Designing a minibinder for a Variovorax DUF2846 protein

Our target is a DUF2846 domain-containing protein from Variovorax boronicumulans, with this sequence: MTALAGLVLVGCSATGPQFKPVSLGLDEGAVVYVYRNDQFKNSAMSVPVLVDENLVGKLANSGYLAIPVTQGQHLVRLDLKEYRGFAGVPLQAQRGESIYLRLDSSYVESGAVGTRSFRLTRLPEALASPEIALTKDSK

We start from this 82-residue minibinder: DDELEEFDLEEFDDDEEDFYEFFEKLFIKVWKKLNKKAKKGKISKEEVERILQALNDAFYNFEDDDEAVYAAVEFMKALLKD

Folding the sequences together gives this model.
């Protein structure tokens, strides 16, 4: 029973383990967390996430990705060509840092065609923690 | 490196898909150019982040303020010419 339900959920909401922070050593780089809250209107979307133009995962509804990065300059971007959108956030990552980015999306129906807006917002850990704790690994 | 005429808005018809792809391509080129300048010490890393964040914010408000997005495109073109 669960195997077929798992296949269906892959296309809608994240199905991986509950959020668990990644521990890095003192001299390792940083971790970038990208997450989405549970939203019914866009629940079928699975959004590719790029770091420095390399695909690192797809972000499903109520999902997160934990992406280790080196210290220094990075660009976190969404691949939104199928949704006619754009969102990209530059980061200066520091050693030992945990960086939280929330993906927000909206959908405005206008006539026969809907329009979507997308945003990646960097949040302090205190604001992100209660939200990301409810998400599941989106890989 | 100075192929800005290839990205002129006048080459861009009213197809919204083409404009989004155009903006994305400009943004990535600007990000790369600003990083090169920062590695050479010509601008700070903080300034690179500030500029790119402002461009991203302009695009986020596209439905409400398309003039800001078109101004952002002109700003990016100017950065790439320099």
């Amino acid at each position: 029973m669960t195997a077929l339900a798992g296949l269906v959920l892959v296309g809608c909401s994240a199905t991986g383990p509950q959020f668990k922070p990644v521990s890095l050593g003192l001299d390792e780089g940083a971790v970038v967390y990208v997450y989405r809250n549970d939203q019914f209107k866009n629940s079928a979307m699975s959004v590719p996430v790029l770091v420095d133009e390399n695909l690192v995962g797809k972000l499903a509804n109520s999902g997160y990705l934990a992406i280790p990065v080196t210290q220094g300059q990075h660009l976190v971007r969404l691949d939104l060509k199928e949704y006619r959108g754009f969102a990209g956030v530059p980061l200066q990552a520091q050693r030992g840092e945990s960086i939280y980015l929330r993906l927000d999306s909206s959908y405005v129906e206008s006539g026969a065609v809907g329009t979507r807006s997308f945003r990646l917002t960097r949040l302090p850990e205190a604001l992100a923690s209660p939200e990301i704790a409810l998400t599941k690994d989106s890989k | 490196d100075d192929e800005l005429e290839e990205f002129d808005l006048e080459e861009f018809d009213d197809d919204e898909e083409d404009f989004y792809e155009f903006f994305e391509k400009l943004f990535i080129k600007v990000w790369k150019k600003l990083n090169k300048k920062a590695k050479k010490g010509k601008i700070s890393k903080e300034e690179v982040e500030r500029i790119l964040q402002a461009l991203n914010d302009a695009f986020y408000n596209f439905e409400d303020d398309d003039e800001a997005v078109y101004a952002a495109v002109e700003f990016m073109k100017a950065l790439l010419k320099d």

Every structure and binding effect here is computed, and none is measured.

Swapping in E24K is predicted to leave us with a weaker binder. In the starting design, our reference for now, E24 on helix 1 forms a salt bridge with the target's R77 and rests against its F86. The mutant has no reliable bound structure, but lysine would put a positive charge beside that arginine, probably turning attraction into repulsion.

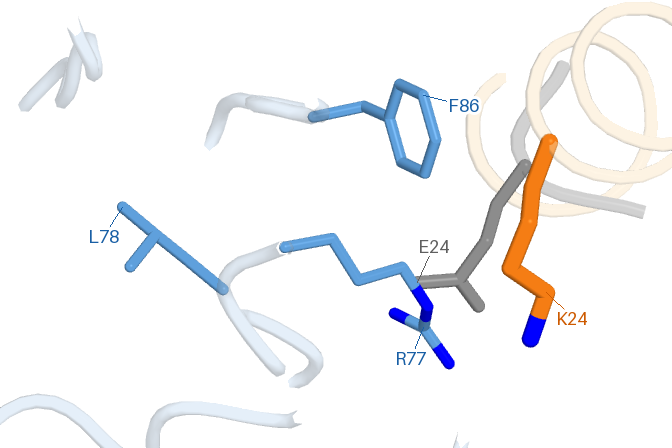
E24K is shown with the old side chain in gray, the new one in orange, and target residues R77, L78 and F86 in blue. Dashes in these pictures mark polar contacts in a single prediction; the text follows the consensus of the predictions, so the two can differ.

If we make I28E, the binder is expected to bind worse. I28, a turn further along helix 1, lies against the target's E53 and R77. We cannot place this mutant with confidence, though an acid next to target E53 is a plausible source of trouble.

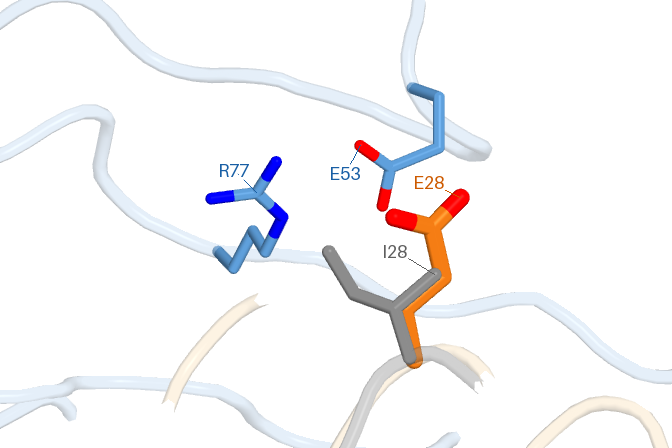
I28E is shown with target residues E53 and R77.

In this binder, E16R+E49Y reduces predicted binding. E16 only grazes the target's R84, while E49 on helix 2 touches target P90 and hydrogen bonds to the backbone of Q92. Arginine might repel R84, or tyrosine might fit poorly, but the mutant's position is uncertain and we cannot separate the two.

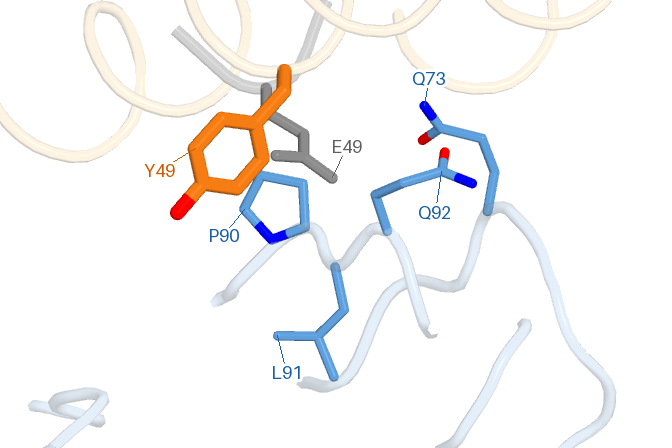
E49Y is shown with target residues Q73, P90, L91 and Q92.

With I28N+F59W+E63N, the binder is expected to bind less tightly. Besides making position 28 polar, this enlarges F59, which sits on the target's loop at G85 and F86, and shortens E63, which just reaches target T115. No dependable complex emerges to tell us which change matters.

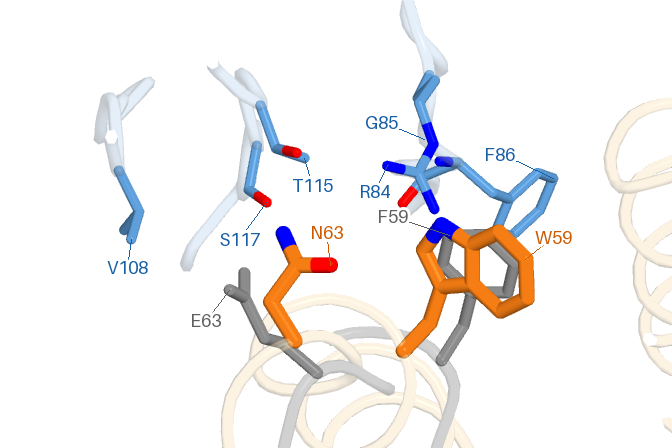
F59W+E63N is shown with target residues including G85, F86 and T115.

Binding-wise, the Y60L mutant is predicted to be impaired. Y60 on helix 2 leans on the target's F118 and R119. Leucine has neither the ring nor a polar group to offer that pair, which may be the reason, although its own contacts remain unclear.

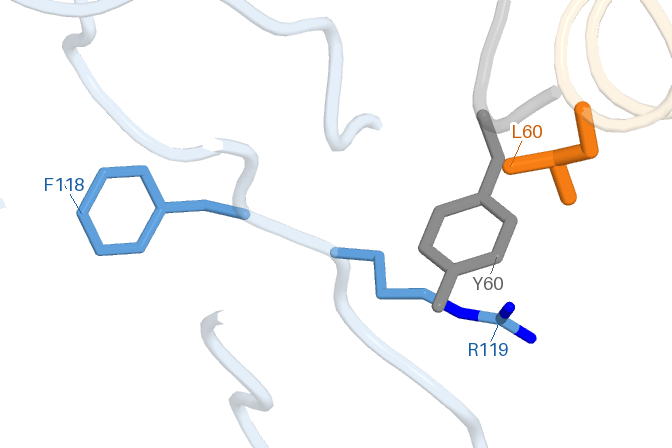
Y60L is shown with target residues F118 and R119.

Swapping in L52M gives a stronger predicted binder, and this becomes the reference. On helix 2, both side chains rest on the target's P90, but flexible, unbranched methionine may settle better around the proline ring. Over on helix 1, Y20 now reaches target G85 and E21 reaches target K81.

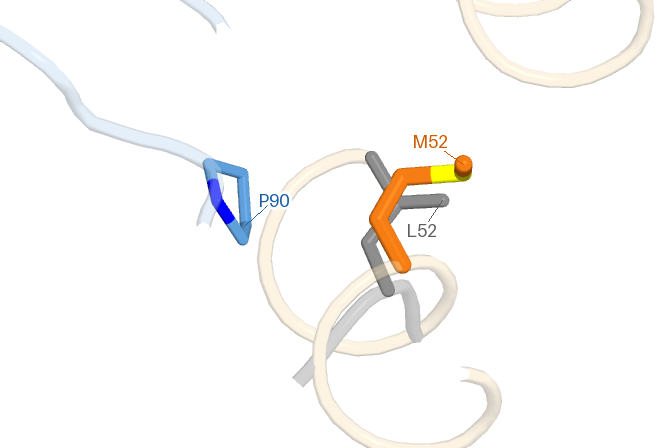
L52M is shown with target residue P90.

If we add E63Q, the binder is predicted to bind better, so we keep it. In the reference, E63 lies against the target's T115; glutamine instead hydrogen bonds to target S117. An amide can donate as well as accept hydrogen bonds, which may suit this hydroxyl-bearing patch. The binder's N35 also gains a hydrogen bond to target Q73.

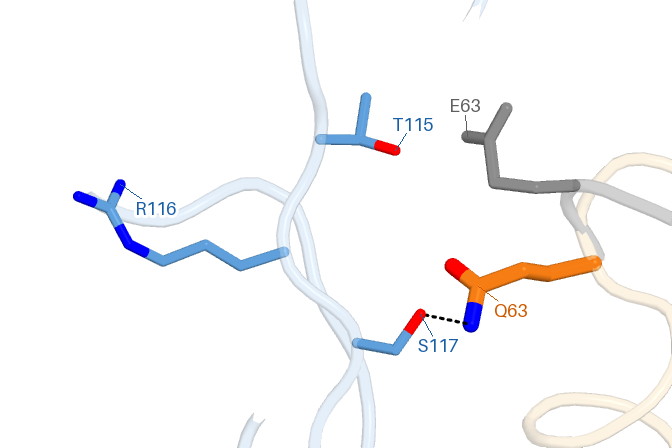
E63Q is shown with target residues T115, R116 and S117.

In this binder, I28V+E49I boosts computed binding, and both changes join the reference. The smaller V28 still meets the target's E53 and R77. E49 was by now resting only on target P90, and isoleucine extends that to L91, a sensible hydrophobic match. The binder's Q53 also reaches P90, while Y20 and N35 lose hydrogen bonds to target R84 and Q73, and N56 eases off target G88. Neither change can take the credit alone.

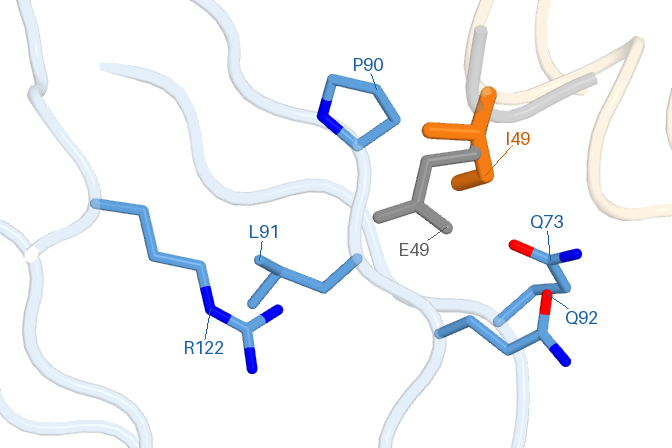
E49I is shown with target residues including P90, L91 and Q92.

With A38K, the binder is expected to bind far less tightly. A38 on helix 1 has no lasting contact with the target, and lysine merely brushes the target's Q73, while the binder's N56 returns to target G88. These contacts do not explain so large a loss.

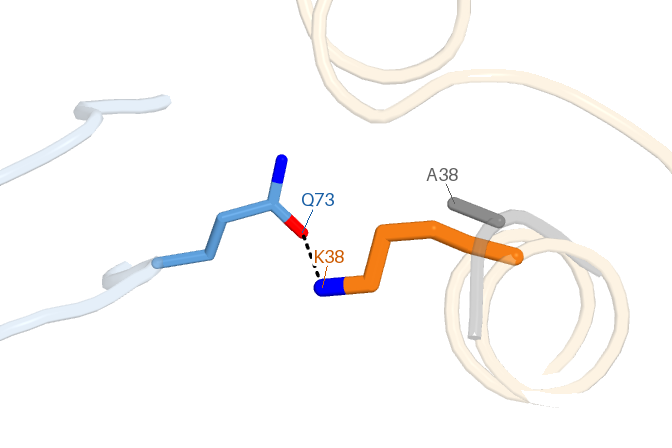
A38K is shown with target residue Q73.

Binding-wise, the F23Q+V28Y+D66Q mutant is severely impaired in the prediction. F23 on helix 1 lies against the target's F86, and glutamine all but gives up that aromatic pairing. Tyrosine at 28 keeps target E53 but trades R77 for L75, while position 66 on helix 3 stays out of contact. Helix 2 contacts shift too: F59 leaves target G85, Q63 bonds to that glycine's backbone, and Y60 moves from target F118 to F86 and S117. Both the lost ring and the added bulk are suspects.

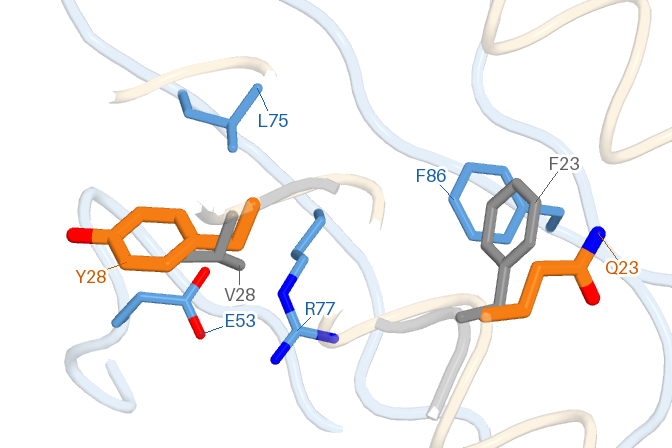
F23Q+V28Y is shown with target residues E53, L75, R77 and F86.

Swapping in E21Y+N35E is predicted to weaken the binder. Position 21 touches the target's K81 either way, but tyrosine lacks the complementary charge. Where N35 hardly reached target Q73, E35 lies against it and adds a hydrogen bond through its own backbone. That closer contact may not make up for the altered charges, or for the binder's I49 slipping off target L91.

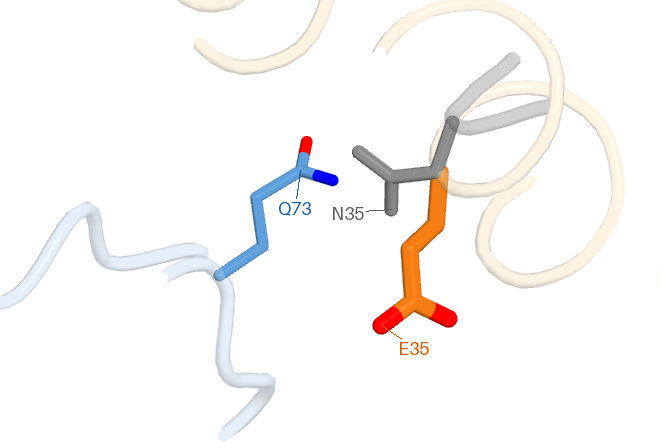
N35E is shown with target residue Q73.

If we make F23K, the binder is expected to bind worse. Lysine only skims the target's G85 and F86, where phenylalanine sat against the F86 ring, and the binder's F59 loses G85. New contacts from Y20 to target R84 and from N56 to target A87 and G88 do not rescue it. This single change suggests that F86 prefers a hydrophobic partner.

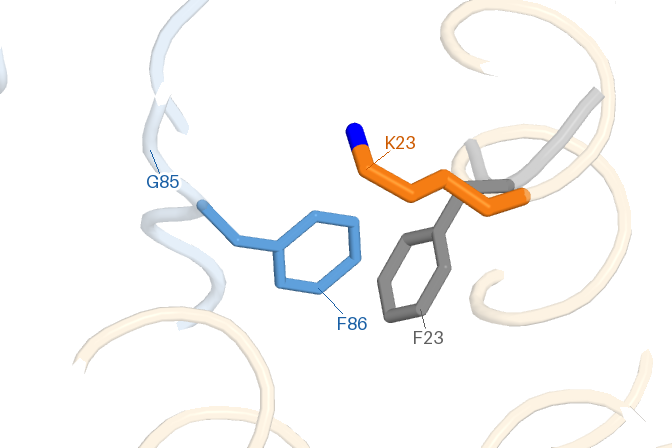
F23K is shown with target residues G85 and F86.

In this binder, V28M+D57E sharply reduces predicted binding. V28 fits against the target's E53 and R77, and D57 on helix 2 forms a salt bridge with target R119. Both replacements are longer, so crowding or a misaligned charge pair could be responsible, but we have no trustworthy structure to check.

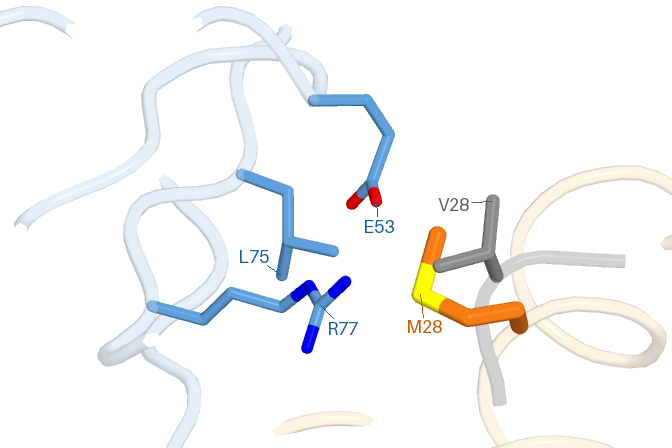
V28M is shown with target residues E53, L75 and R77.

With K29M+N35Q+Y60N, the binder is expected to bind more tightly, and we carry all three forward. Position 29 makes no stable target contact before or after. The longer Q35 turns a faint touch on the target's Q73 into a hydrogen bond. N60 gives up target F118 but stays on R119, now hydrogen bonding to it through the binder's backbone. I49 also picks up target Q73, and N56 regains target G88. The hydrogen bonds may explain the gain, though no change is isolated.

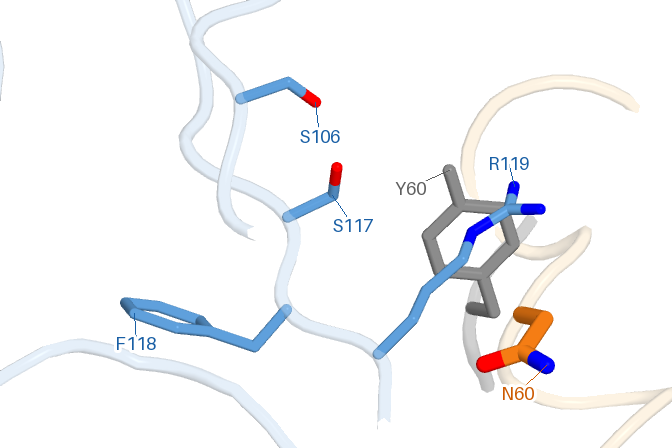
Y60N is shown with target residues S106, S117, F118 and R119.

Binding-wise, the Y20F+N56L mutant is modelled as impaired. Phenylalanine keeps Y20's contacts with the target's R84 and G85. Leucine at 56 spreads over target F86, G88 and P90, but cannot make asparagine's hydrogen bond to the G88 backbone. That bond may be worth more than the extra hydrophobic contact, though the missing hydroxyl at 20 could also count.

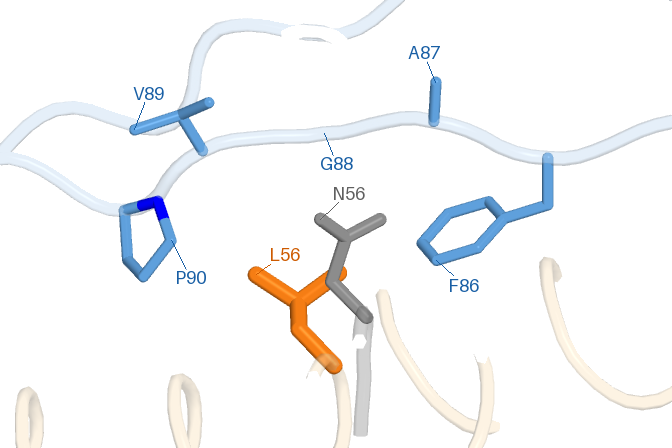
N56L is shown with target residues F86 through P90.

Swapping in W31T leaves a much weaker predicted binder. W31 on helix 1 spans the target strand at Q73, H74 and L75. Threonine is probably too small to cover that surface, and the mutant finds no convincing bound arrangement.

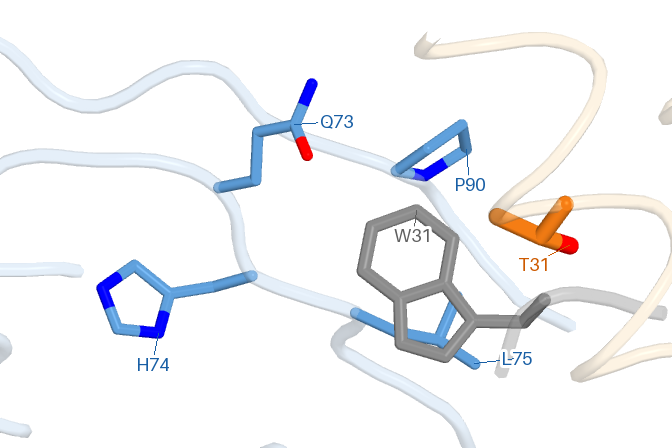
W31T is shown with target residues Q73, H74, L75 and P90.

If we make F23K+M52V, the binder is predicted to bind worse. This time lysine does lie on the target's F86 and hydrogen bonds to the backbone of G85, and valine still touches target P90. Yet the binder's Y20 loses G85, and E24 sits less closely against target R77. The result agrees with F23K alone, so valine's share is unknown.

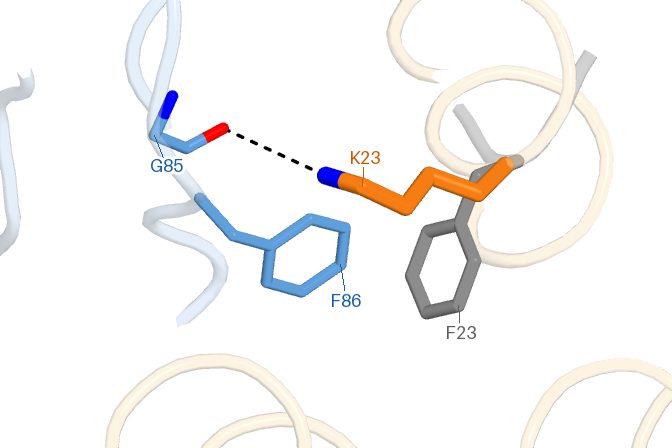
F23K is shown with target residues G85 and F86.

In this binder, K45A+N60W reduces computed binding. Alanine at 45 on helix 2 keeps its backbone hydrogen bond to the target's Q73 but loses lysine's packing there. Tryptophan at 60 covers target F118 and R119, as tyrosine did, but without the hydrogen bond to R119. Either loss could matter.

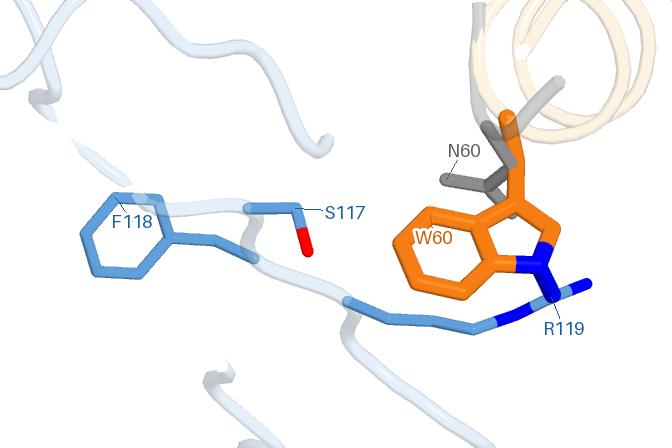
N60W is shown with target residues S117, F118 and R119.

With Y20L+E24Q+I49Q, the binder is expected to bind far less tightly. Y20 rested on the target's R84 and G85, whereas leucine scarcely reaches L80 and R84. Q24 replaces the salt bridge to target R77 with a hydrogen bond and leaves F86. Q49 keeps target P90 and L91 and bonds to the L91 backbone, but loses Q73. The lost salt bridge recalls E24K, although all three changes may contribute.

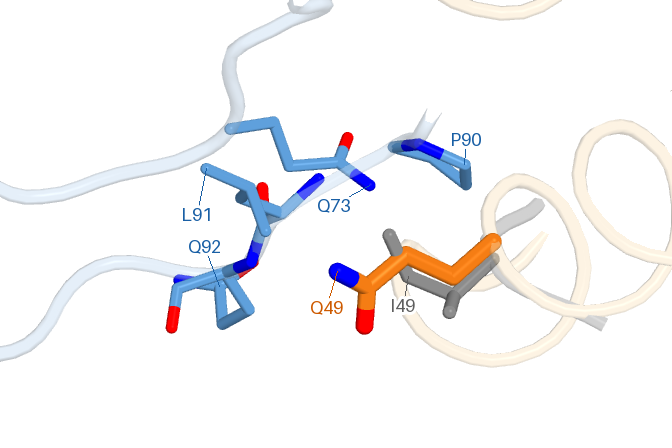
I49Q is shown with target residues Q73, P90, L91 and Q92.

Our best design therefore carries I28V+K29M+N35Q+E49I+L52M+Y60N+E63Q. It has a confidently modelled interface and is predicted to bind far better than the start.

Here is its sequence: DDELEEFDLEEFDDDEEDFYEFFEKLFVMVWKKLQKKAKKGKISKEEVIRIMQALNDAFNNFQDDDEAVYAAVEFMKALLKD

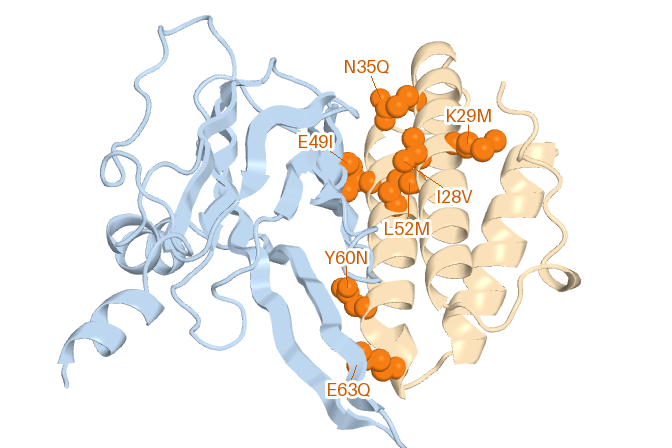
The final complex is shown with the target in pale blue, the binder in pale orange, and the side chains that differ from the start as orange spheres.

So what does this target want from a binder? On helix 1, the predictions favor a broad aromatic at 31 over the target's Q73 to L75 strand, phenylalanine at 23 against its F86, and an acid at 24 for its R77. Position 28 appears to want a compact hydrophobic side chain, valine or isoleucine.

On helix 2, they favor methionine at 52 on target P90 and glutamine at 63, which ends up against target V108 and hydrogen bonded to T115. With less certainty, because these were only changed in combination, they favor isoleucine at 49, and amides at 56, 60 and helix 1's position 35, facing target G88, R119 and Q73 respectively.

The predictions argue against lysine at binder positions 23, 24 or 38, a small residue at 31, leucine at 60, and an acid or probably anything bulky at 28. Extra contact alone is a poor guide, since mutants that gain it while giving up a hydrogen bond can still be predicted to bind worse.